The target is the bacterial cold shock-like protein CspA: MATGTVKWFNDVKGFGFITPDDGSDDLFAHFSEIQAKGFKSLQENQRVSFDVKRGPKGKQAANIQPL

The starting binder is an antibody Fv: VH: EVQLVESGGGLVQPGGSLRLSCAASGFTSSVQIINWVRQAPGKGLEWVGEILINDFFETTHYAESVKGRFTISRDDSKNSLYLQMNSLKTEDTAVYYCAREVFISSSGENPRSKNAPWGQGTTVTVSS VL: DIVMTQTPLSLSVTPGQPASISCKSSQSLRGNSSINYLNWVLQKPGQSPQRLIYEASKRASGVPDRFSGSGSGTDFTLKISRVEAEDVGVYYCMQDLGGPTFGQGTKLEIK

Folding the sequences together gives this model.
């Protein structure tokens, strides 16, 4: 489990990016990975915890929770 | 160099169907947005639909004017996108472009902003 | 849908002179972030559209610095500091906050 800060998120298109605290590259964040009831969105500069999942074309954030 | 090539245009009768292709070469990405945009003769640009793609999901959205008639799909084995157009109308006559936006998450650069290439377009004529 | 309104719809400019195009949106293009989802697109005669400006003020790759974008929220401006013959074409503002929508276009001509 990692922590980071939301760089930006477009709640109309349902995706954005998180900047990890450990200095690794920004991670793609999809609304389906946000652990919240109701409308799933993130705010610029919001603090989050997340897991990292890896696909053939790179890493992205998973299991995203507000801190 | 990133290149997009549209193909599959032609003459079709009202009520008919046609499938356009958008082939990509010269890049890889973790996430993409591909838009279909059309331009009727002598008119401005009109958005048709989009597909948002990455390794784990795809999401499509359509303009109201084509919703229910047009479907965007992909074939990863051919690195291609398709616009399936059904129940065509004369007002669907246009040049159809695909336009790609790729997102790069490395090195602190703005991930959405690298390049947004447009293809050369393929012409669809819907006429009896 | 978000309605994009451009003014003027045509411009005739002496080479070397500045040009300015206004774009207004029916709602704010600033999502839940500081980003303004506003683009400027140029279609030169006989060519495919090409993006000039993204995020209201950022130039796309290879775009000369005589092109600049400004504005936020609902009001945006594209400026060309010194118009050149190669700048002729139709300029569109386009929002990509949601499903993209375009302004009517502004035809730029050299007089």
């Amino acid at each position: 489990m990692a922590t980071g800060t939301v760089k930006w998120f477009n709640d109309v298109k349902g995706f954005g990016f998180i900047t990890p605290d450990d200095g690794s590259d920004d991670l793609f964040a999809h609304f389906s990975e946000i652990q919240a009831k109701g409308f799933k969105s993130l705010q610029e500069n919001q603090r989050v915890s997340f897991d990292v999942k890896r696909g053939p074309k790179g890493k992205q954030a998973a299991n995203i929770q507000p801190l | 160099e990133v290149q997009l090539v549209e193909s599959g245009g032609g003459l079709v009768q009202p009520g008919g169907s046609l499938r356009l292709s958008c082939a990509a070469s010269g890049f890889t990405s973790s996430v993409q947005i591909i838009n279909w945009v059309r331009q009727a003769p002598g008119k401005g640009l009109e958005w048709v639909g989009e597909i948002l793609i990455n390794d784990f999901f795809e999401t499509t959205h359509y303009a109201e004017s084509v919703k229910g008639r047009f479907t965007i799909s992909r074939d990863d084995s051919k690195n291609s996108l398709y616009l399936q157009m059904n129940s065509l109308k004369t007002e669907d006559t246009a040049v159809y472009y695909c336009a790609r936006e790729v997102f790069i998450s490395s090195s602190g650069e703005n991930p959405r902003s690298k390049n947004a290439p447009w293809g050369q377009g393929t012409t669809v004529t819907v006429s009896s | 849908d978000i309605v994009m309104t451009q003014t003027p719809l045509s411009l005739s400019v002496t080479p070397g002179q500045p040009a300015s195009i206004s774009c207004k949106s029916s709602q704010s293009l600033r999502g839940n972030s500081s980003i303004n989802y506003l683009n400027w697109v140029l279609q030169k005669p006989g060519q495919s559209p090409q993006r000039l400006i993204y995020e209201a003020s950022k130039r796309a790759s290879g775009v000369p610095d005589r092109f600049s974008g400004s504005g936020s929220g609902t009001d945006f401006t594209l400026k060309i500091s010194r118009v050149e013959a190669e700048d002729v074409g139709v300029y569109y503002c386009m929002q990509d906050l949601g499903g993209p929508t375009f302004g009517q276009g502004t035809k730029l001509e050299i007089k």

Binder residues carry H: or L: for the heavy or light chain and are numbered sequentially along each, not by an antibody scheme. Unprefixed residues are the target's. All structures and binding outcomes here are computed predictions, not measurements.

The site is a face of strands exposing Trp8, Phe15, Phe17, Phe28 and His30. Around it lie a loop bearing Lys13, an acidic loop from Gly23 to Asp26, Glu44, and the stretch from Lys53 to Gln60. The heavy chain covers most of the aromatic face, while the light chain lies over Trp8, the Lys13 loop and Glu44.

The first trial is H:Phe57Val, and predicted binding is stronger than at the start. In CDR-H2, phenylalanine rests against Phe28 and His30, whereas valine reaches only His30. H:Gly108 also loses its backbone hydrogen bond to Lys7, so the contacts do not explain the gain. This variant becomes the current lead.

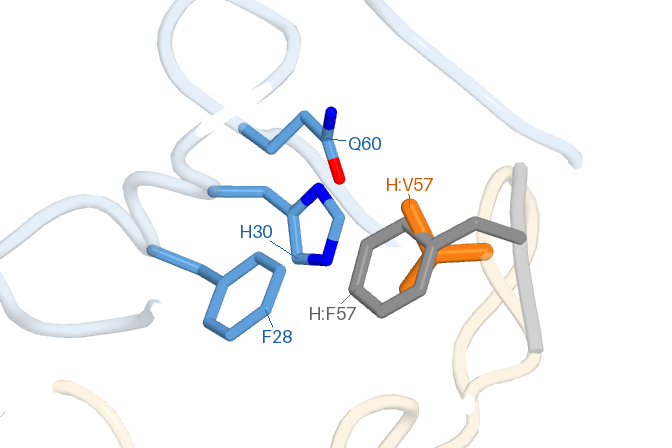
H:Phe57Val beside Phe28, His30 and Gln60, with the old side chain gray, the new one orange and target residues blue. Dashes in these pictures mark polar contacts in a single prediction; the description keeps to bonds found in a majority of the models.

After L:Gly98Arg, the binder shows a predicted loss in affinity relative to the current lead. This CDR-L3 glycine hydrogen-bonds to Lys13 through its backbone; arginine gives that up and leans on Val12. A positive charge may be unwelcome beside the lysine, despite new hydrogen bonds elsewhere. Glycine stays.

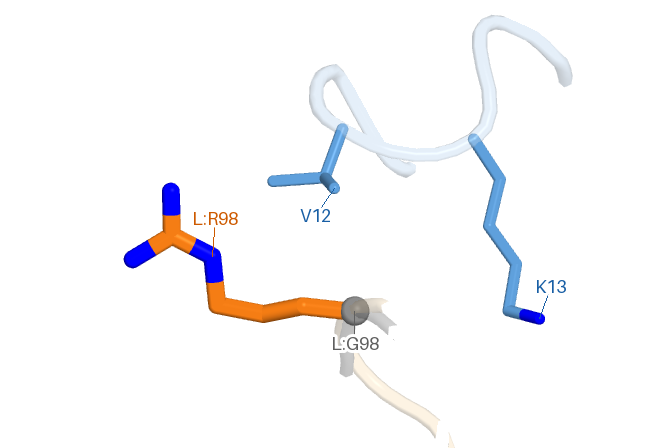
L:Gly98Arg with Val12 and Lys13.

The H:Ser107Arg/L:Tyr37Trp variant may well bind more tightly than the current lead, as modelled. In CDR-H3, serine only grazes the acidic loop, but arginine lies along Gly23 to Asp25 and hydrogen-bonds to the backbone of Pro20 and Ser24. In CDR-L1, the broader tryptophan ring keeps tyrosine's contact with Asn10 and adds Trp8 and Lys13. Either swap could account for the gain, and both are carried forward.

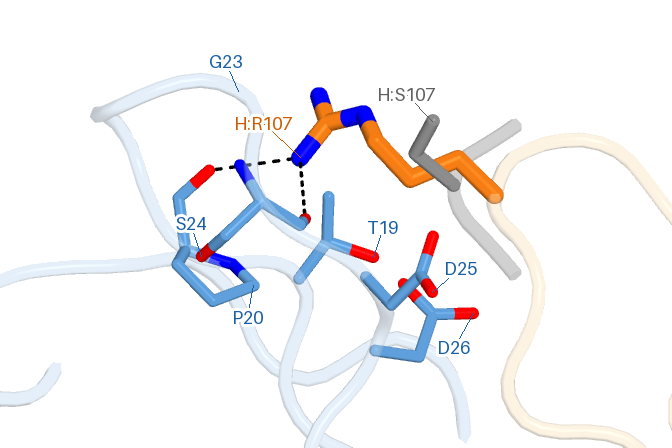
H:Ser107Arg with Pro20 and the loop from Gly23 to Asp26.

Under H:Ser106Asn/H:Arg107Asn, predicted affinity moves downward. H:Asn106 hydrogen-bonds to Asp26, which serine hardly reached, but the short H:Asn107 surrenders arginine's hold on Pro20 and Gly23 to Asp25. That loss plausibly outweighs the new bonds, and neither swap is kept.

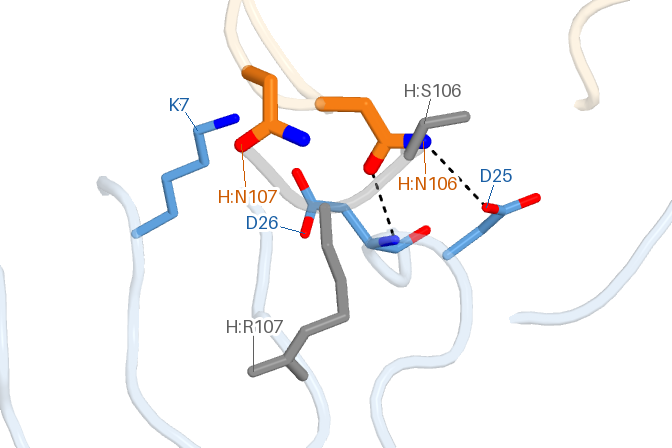
H:Ser106Asn/H:Arg107Asn near Lys7, Asp25 and Asp26, with the old binder superimposed on the new pose.

L:Leu97Gly is expected to make a looser binder than the current lead. The backbone hydrogen bond to Asn10 survives, so local contacts offer little explanation. Glycine may make CDR-L3 too flexible, and farther off H:Arg107 loses its bond to Pro20. Leucine stays.

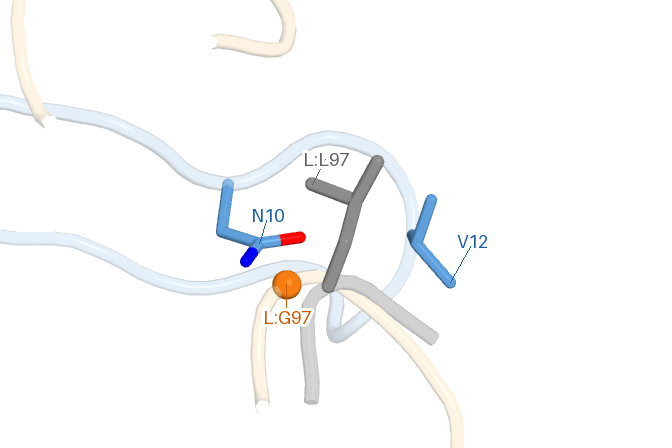
L:Leu97Gly beside Asn10 and Val12.

Predicted binding after H:Asn54Ala/L:Asp96Ser is about the same. Alanine still touches Phe28 but cannot make asparagine's hydrogen bond to Gln60, and serine loses the aspartate's backbone bond to Lys13. Either these bonds matter little, or gains such as a backbone bond from H:Ile104 to Trp8 compensate. The current lead stands.

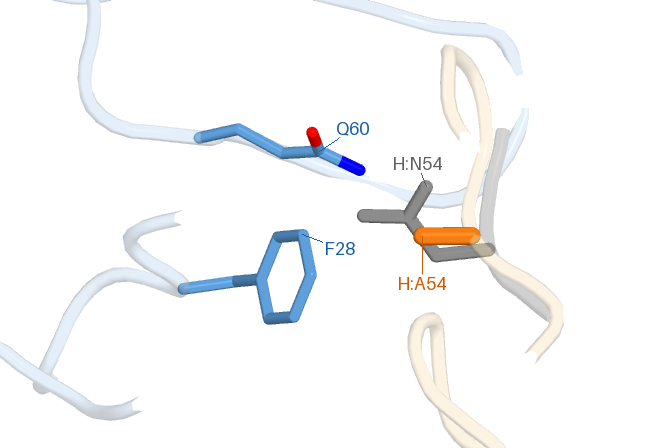
H:Asn54Ala with Phe28 and Gln60.

After H:Val31Phe/L:Ser33Thr, the binder shows a computed gain in affinity over the current lead. Valine in CDR-H1 meets only Phe28, while phenylalanine spans Phe15 and Phe28, a sensible way to cover exposed rings. On the light chain, serine's contact with Glu44 gives way to threonine's with Trp8. Both swaps add cover to the aromatic face, so the credit cannot be divided. Both join the current lead.

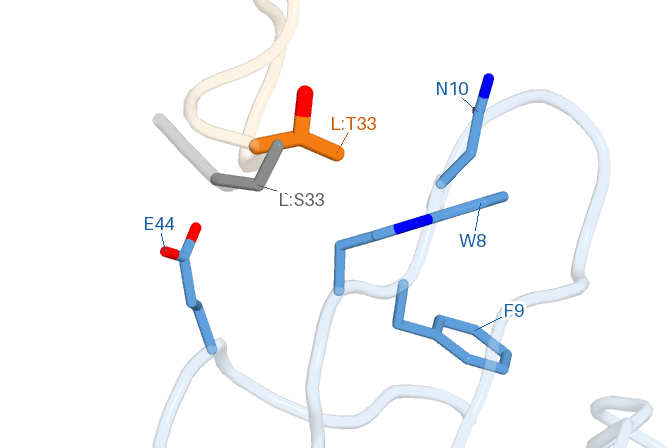
L:Ser33Thr among Trp8, Phe9, Asn10 and Glu44.

Under H:Val57Lys/H:Gly108Glu, modelled affinity falls. Lysine touches His30 as valine did, and glutamate, like glycine, scarcely meets the target. Elsewhere the salt bridge from H:Glu50 to Lys13 disappears, but the contacts do not establish a cause. Both swaps are dropped.

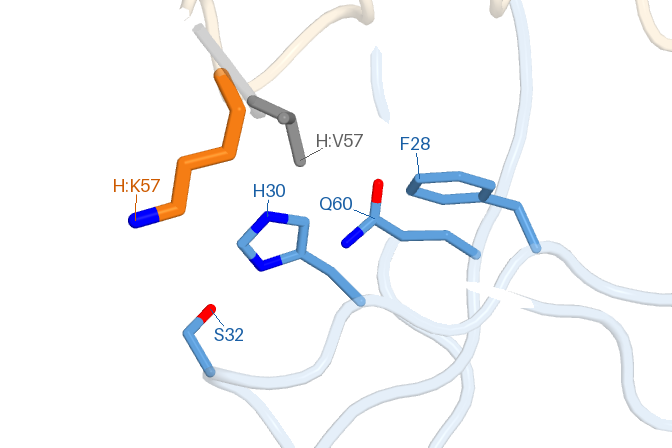
H:Val57Lys near Phe28, His30, Ser32 and Gln60.

H:Glu50Pro/H:Arg107Gln is predicted to loosen binding. Proline removes the salt bridge to Lys13, although H:Glu101 forms one instead, and it may strain the local backbone. Glutamine merely brushes Asp25, abandoning arginine's hydrogen bonds, and H:Ser105 loses its bond to Asp26. A weaker hold on the acidic loop is again plausible, though proline could also be responsible. The current lead is unchanged.

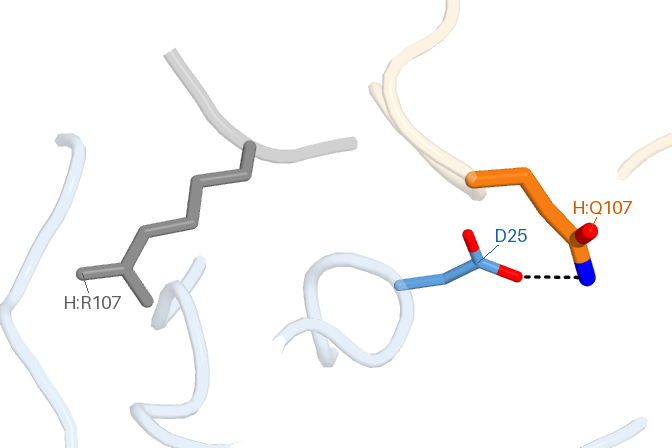
H:Arg107Gln near Asp25, with the old binder superimposed on the new pose.

Binding after H:Phe56Val is computed to be weaker. This CDR-H2 ring lies across Lys53, Arg54, Gly55 and Gln60, while valine reaches only Lys53. The same substitution helped next door, but here a broad, flat side chain seems needed to span the surface. Phenylalanine stays.

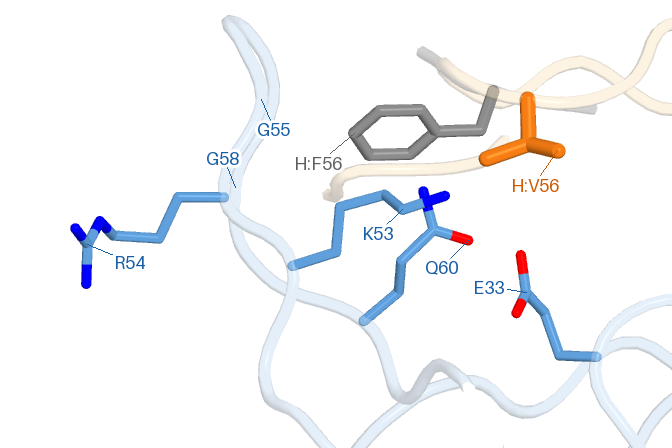
H:Phe56Val with Lys53, Arg54, Gly55 and Gln60.

After H:Asn54Gln/H:Gly108Glu, the binder is expected to lose affinity. Glutamine preserves the hydrogen bond to Gln60 and adds packing against it and Phe28, while glutamate loses even glycine's faint contact with Lys7 and Asp26. These contacts do not explain the loss. H:Gly108Glu recurs in a weaker variant, suggesting that negative charge near the acidic loop is costly, but neither trial isolates it. The pair is set aside.

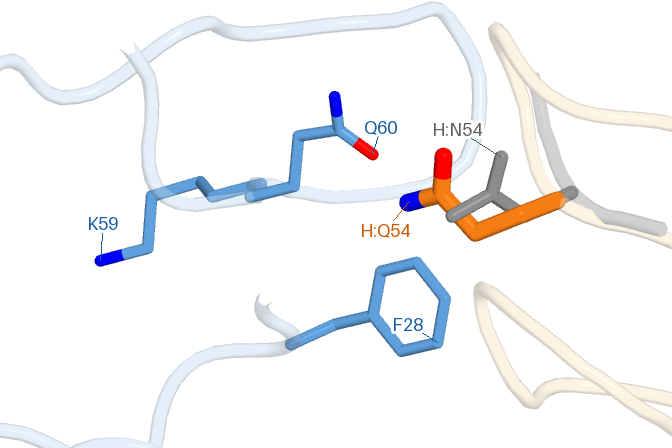
H:Asn54Gln beside Phe28, Lys59 and Gln60.

The H:Asp55Ser/L:Ser34Arg variant may well bind less tightly, by prediction. Aspartate fits against Gly55 to Lys57 and hydrogen-bonds to the backbone of Lys57 and Gly58; serine retains only the Lys57 bond. In CDR-L1, arginine loses serine's hydrogen bonds to Glu44 and forms no salt bridge in return, perhaps because it is too long. Either loss could matter, and neither swap is kept.

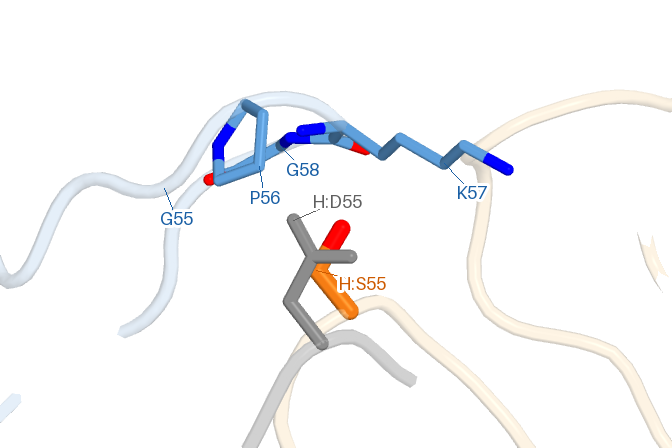
H:Asp55Ser at the loop from Gly55 to Gly58.

Under L:Pro100Tyr, predicted affinity hardly moves. Proline only skims Lys13, and tyrosine finds no lasting contact. Lys13 loses its links to H:Glu50 and L:Gly98 but gains others to L:Trp37 and L:Asp96, which suggests that its partners can be exchanged. The current lead keeps proline.

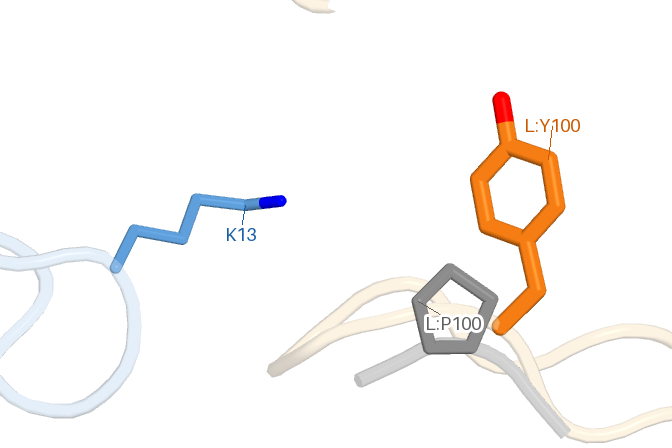
L:Pro100Tyr with Lys13.

H:Phe103Leu/L:Ser34Lys likely makes a looser binder, as modelled. The CDR-H3 phenylalanine touches Trp8, Phe15 and Phe17 together, and leucine lets go of Trp8. Lysine lies against Glu44 without serine's hydrogen bonds, so a complementary charge again fails to reproduce them. The effects cannot be separated, and both swaps are left behind.

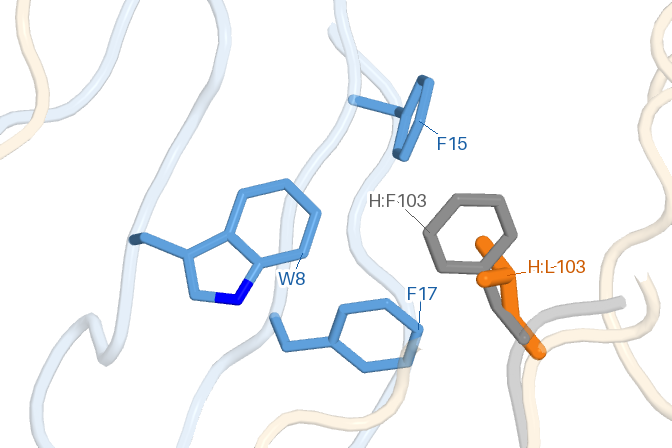
H:Phe103Leu among Trp8, Phe15 and Phe17.

Predicted binding after H:Ser106Lys/H:Arg107Tyr is about level with the current lead, which stays. Lysine remains as peripheral as serine. Tyrosine loses arginine's bonds to Pro20 and Ser24 but preserves the contact with Gly23 and the backbone bond to Asp25. Since asparagine and glutamine both lost touch with Gly23, lying along this loop may matter more than positive charge.

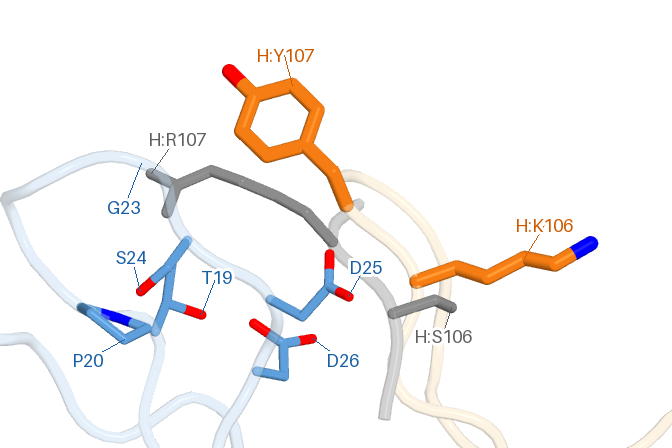
H:Ser106Lys/H:Arg107Tyr with Pro20 and the loop from Gly23 to Asp26.

The best design overall carries H:Val31Phe/H:Phe57Val/H:Ser107Arg/L:Ser33Thr/L:Tyr37Trp. It is predicted to bind far better than the start, with moderate confidence in the modelled interface.

Its sequence is: VH: EVQLVESGGGLVQPGGSLRLSCAASGFTSSFQIINWVRQAPGKGLEWVGEILINDFVETTHYAESVKGRFTISRDDSKNSLYLQMNSLKTEDTAVYYCAREVFISSRGENPRSKNAPWGQGTTVTVSS VL: DIVMTQTPLSLSVTPGQPASISCKSSQSLRGNTSINWLNWVLQKPGQSPQRLIYEASKRASGVPDRFSGSGSGTDFTLKISRVEAEDVGVYYCMQDLGGPTFGQGTKLEIK

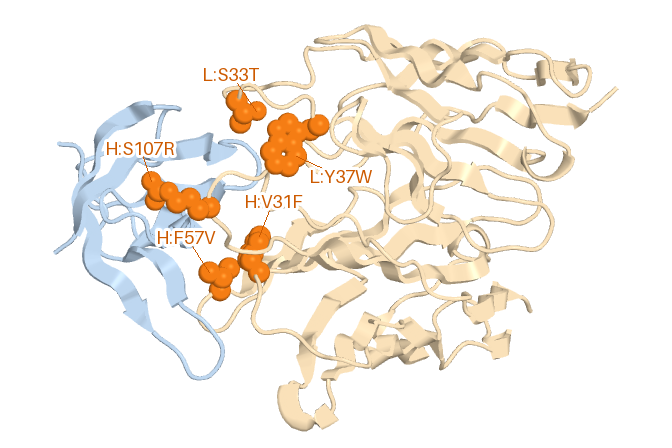
The final complex, with the target pale blue, the binder pale orange and side chains that differ from the start as orange spheres.

Against CspA, the predictions favor broad rings over the exposed face: H:Phe31 on Phe15 and Phe28, H:Phe103 on Trp8, Phe15 and Phe17, L:Trp37 with L:Thr33 on Trp8, and H:Phe56 along Lys53 to Gly55. Beside His30, the smaller H:Val57 is preferred. At the rim they favor a large residue at H:107, arginine or perhaps tyrosine, and the compact hydrogen-bonding side chains of H:Asp55 and L:Ser34, with L:Leu97 and L:Gly98 retained by the Lys13 loop.

They disfavor shrinking H:Phe56 or H:Phe103, glycine at L:97, long basic residues at L:34 or L:98, amides at H:107, and possibly glutamate at H:108 or proline at H:50. The preferences at H:56, H:57, L:97 and L:98 rest on single swaps; the others are inferred from pairs and are less certain.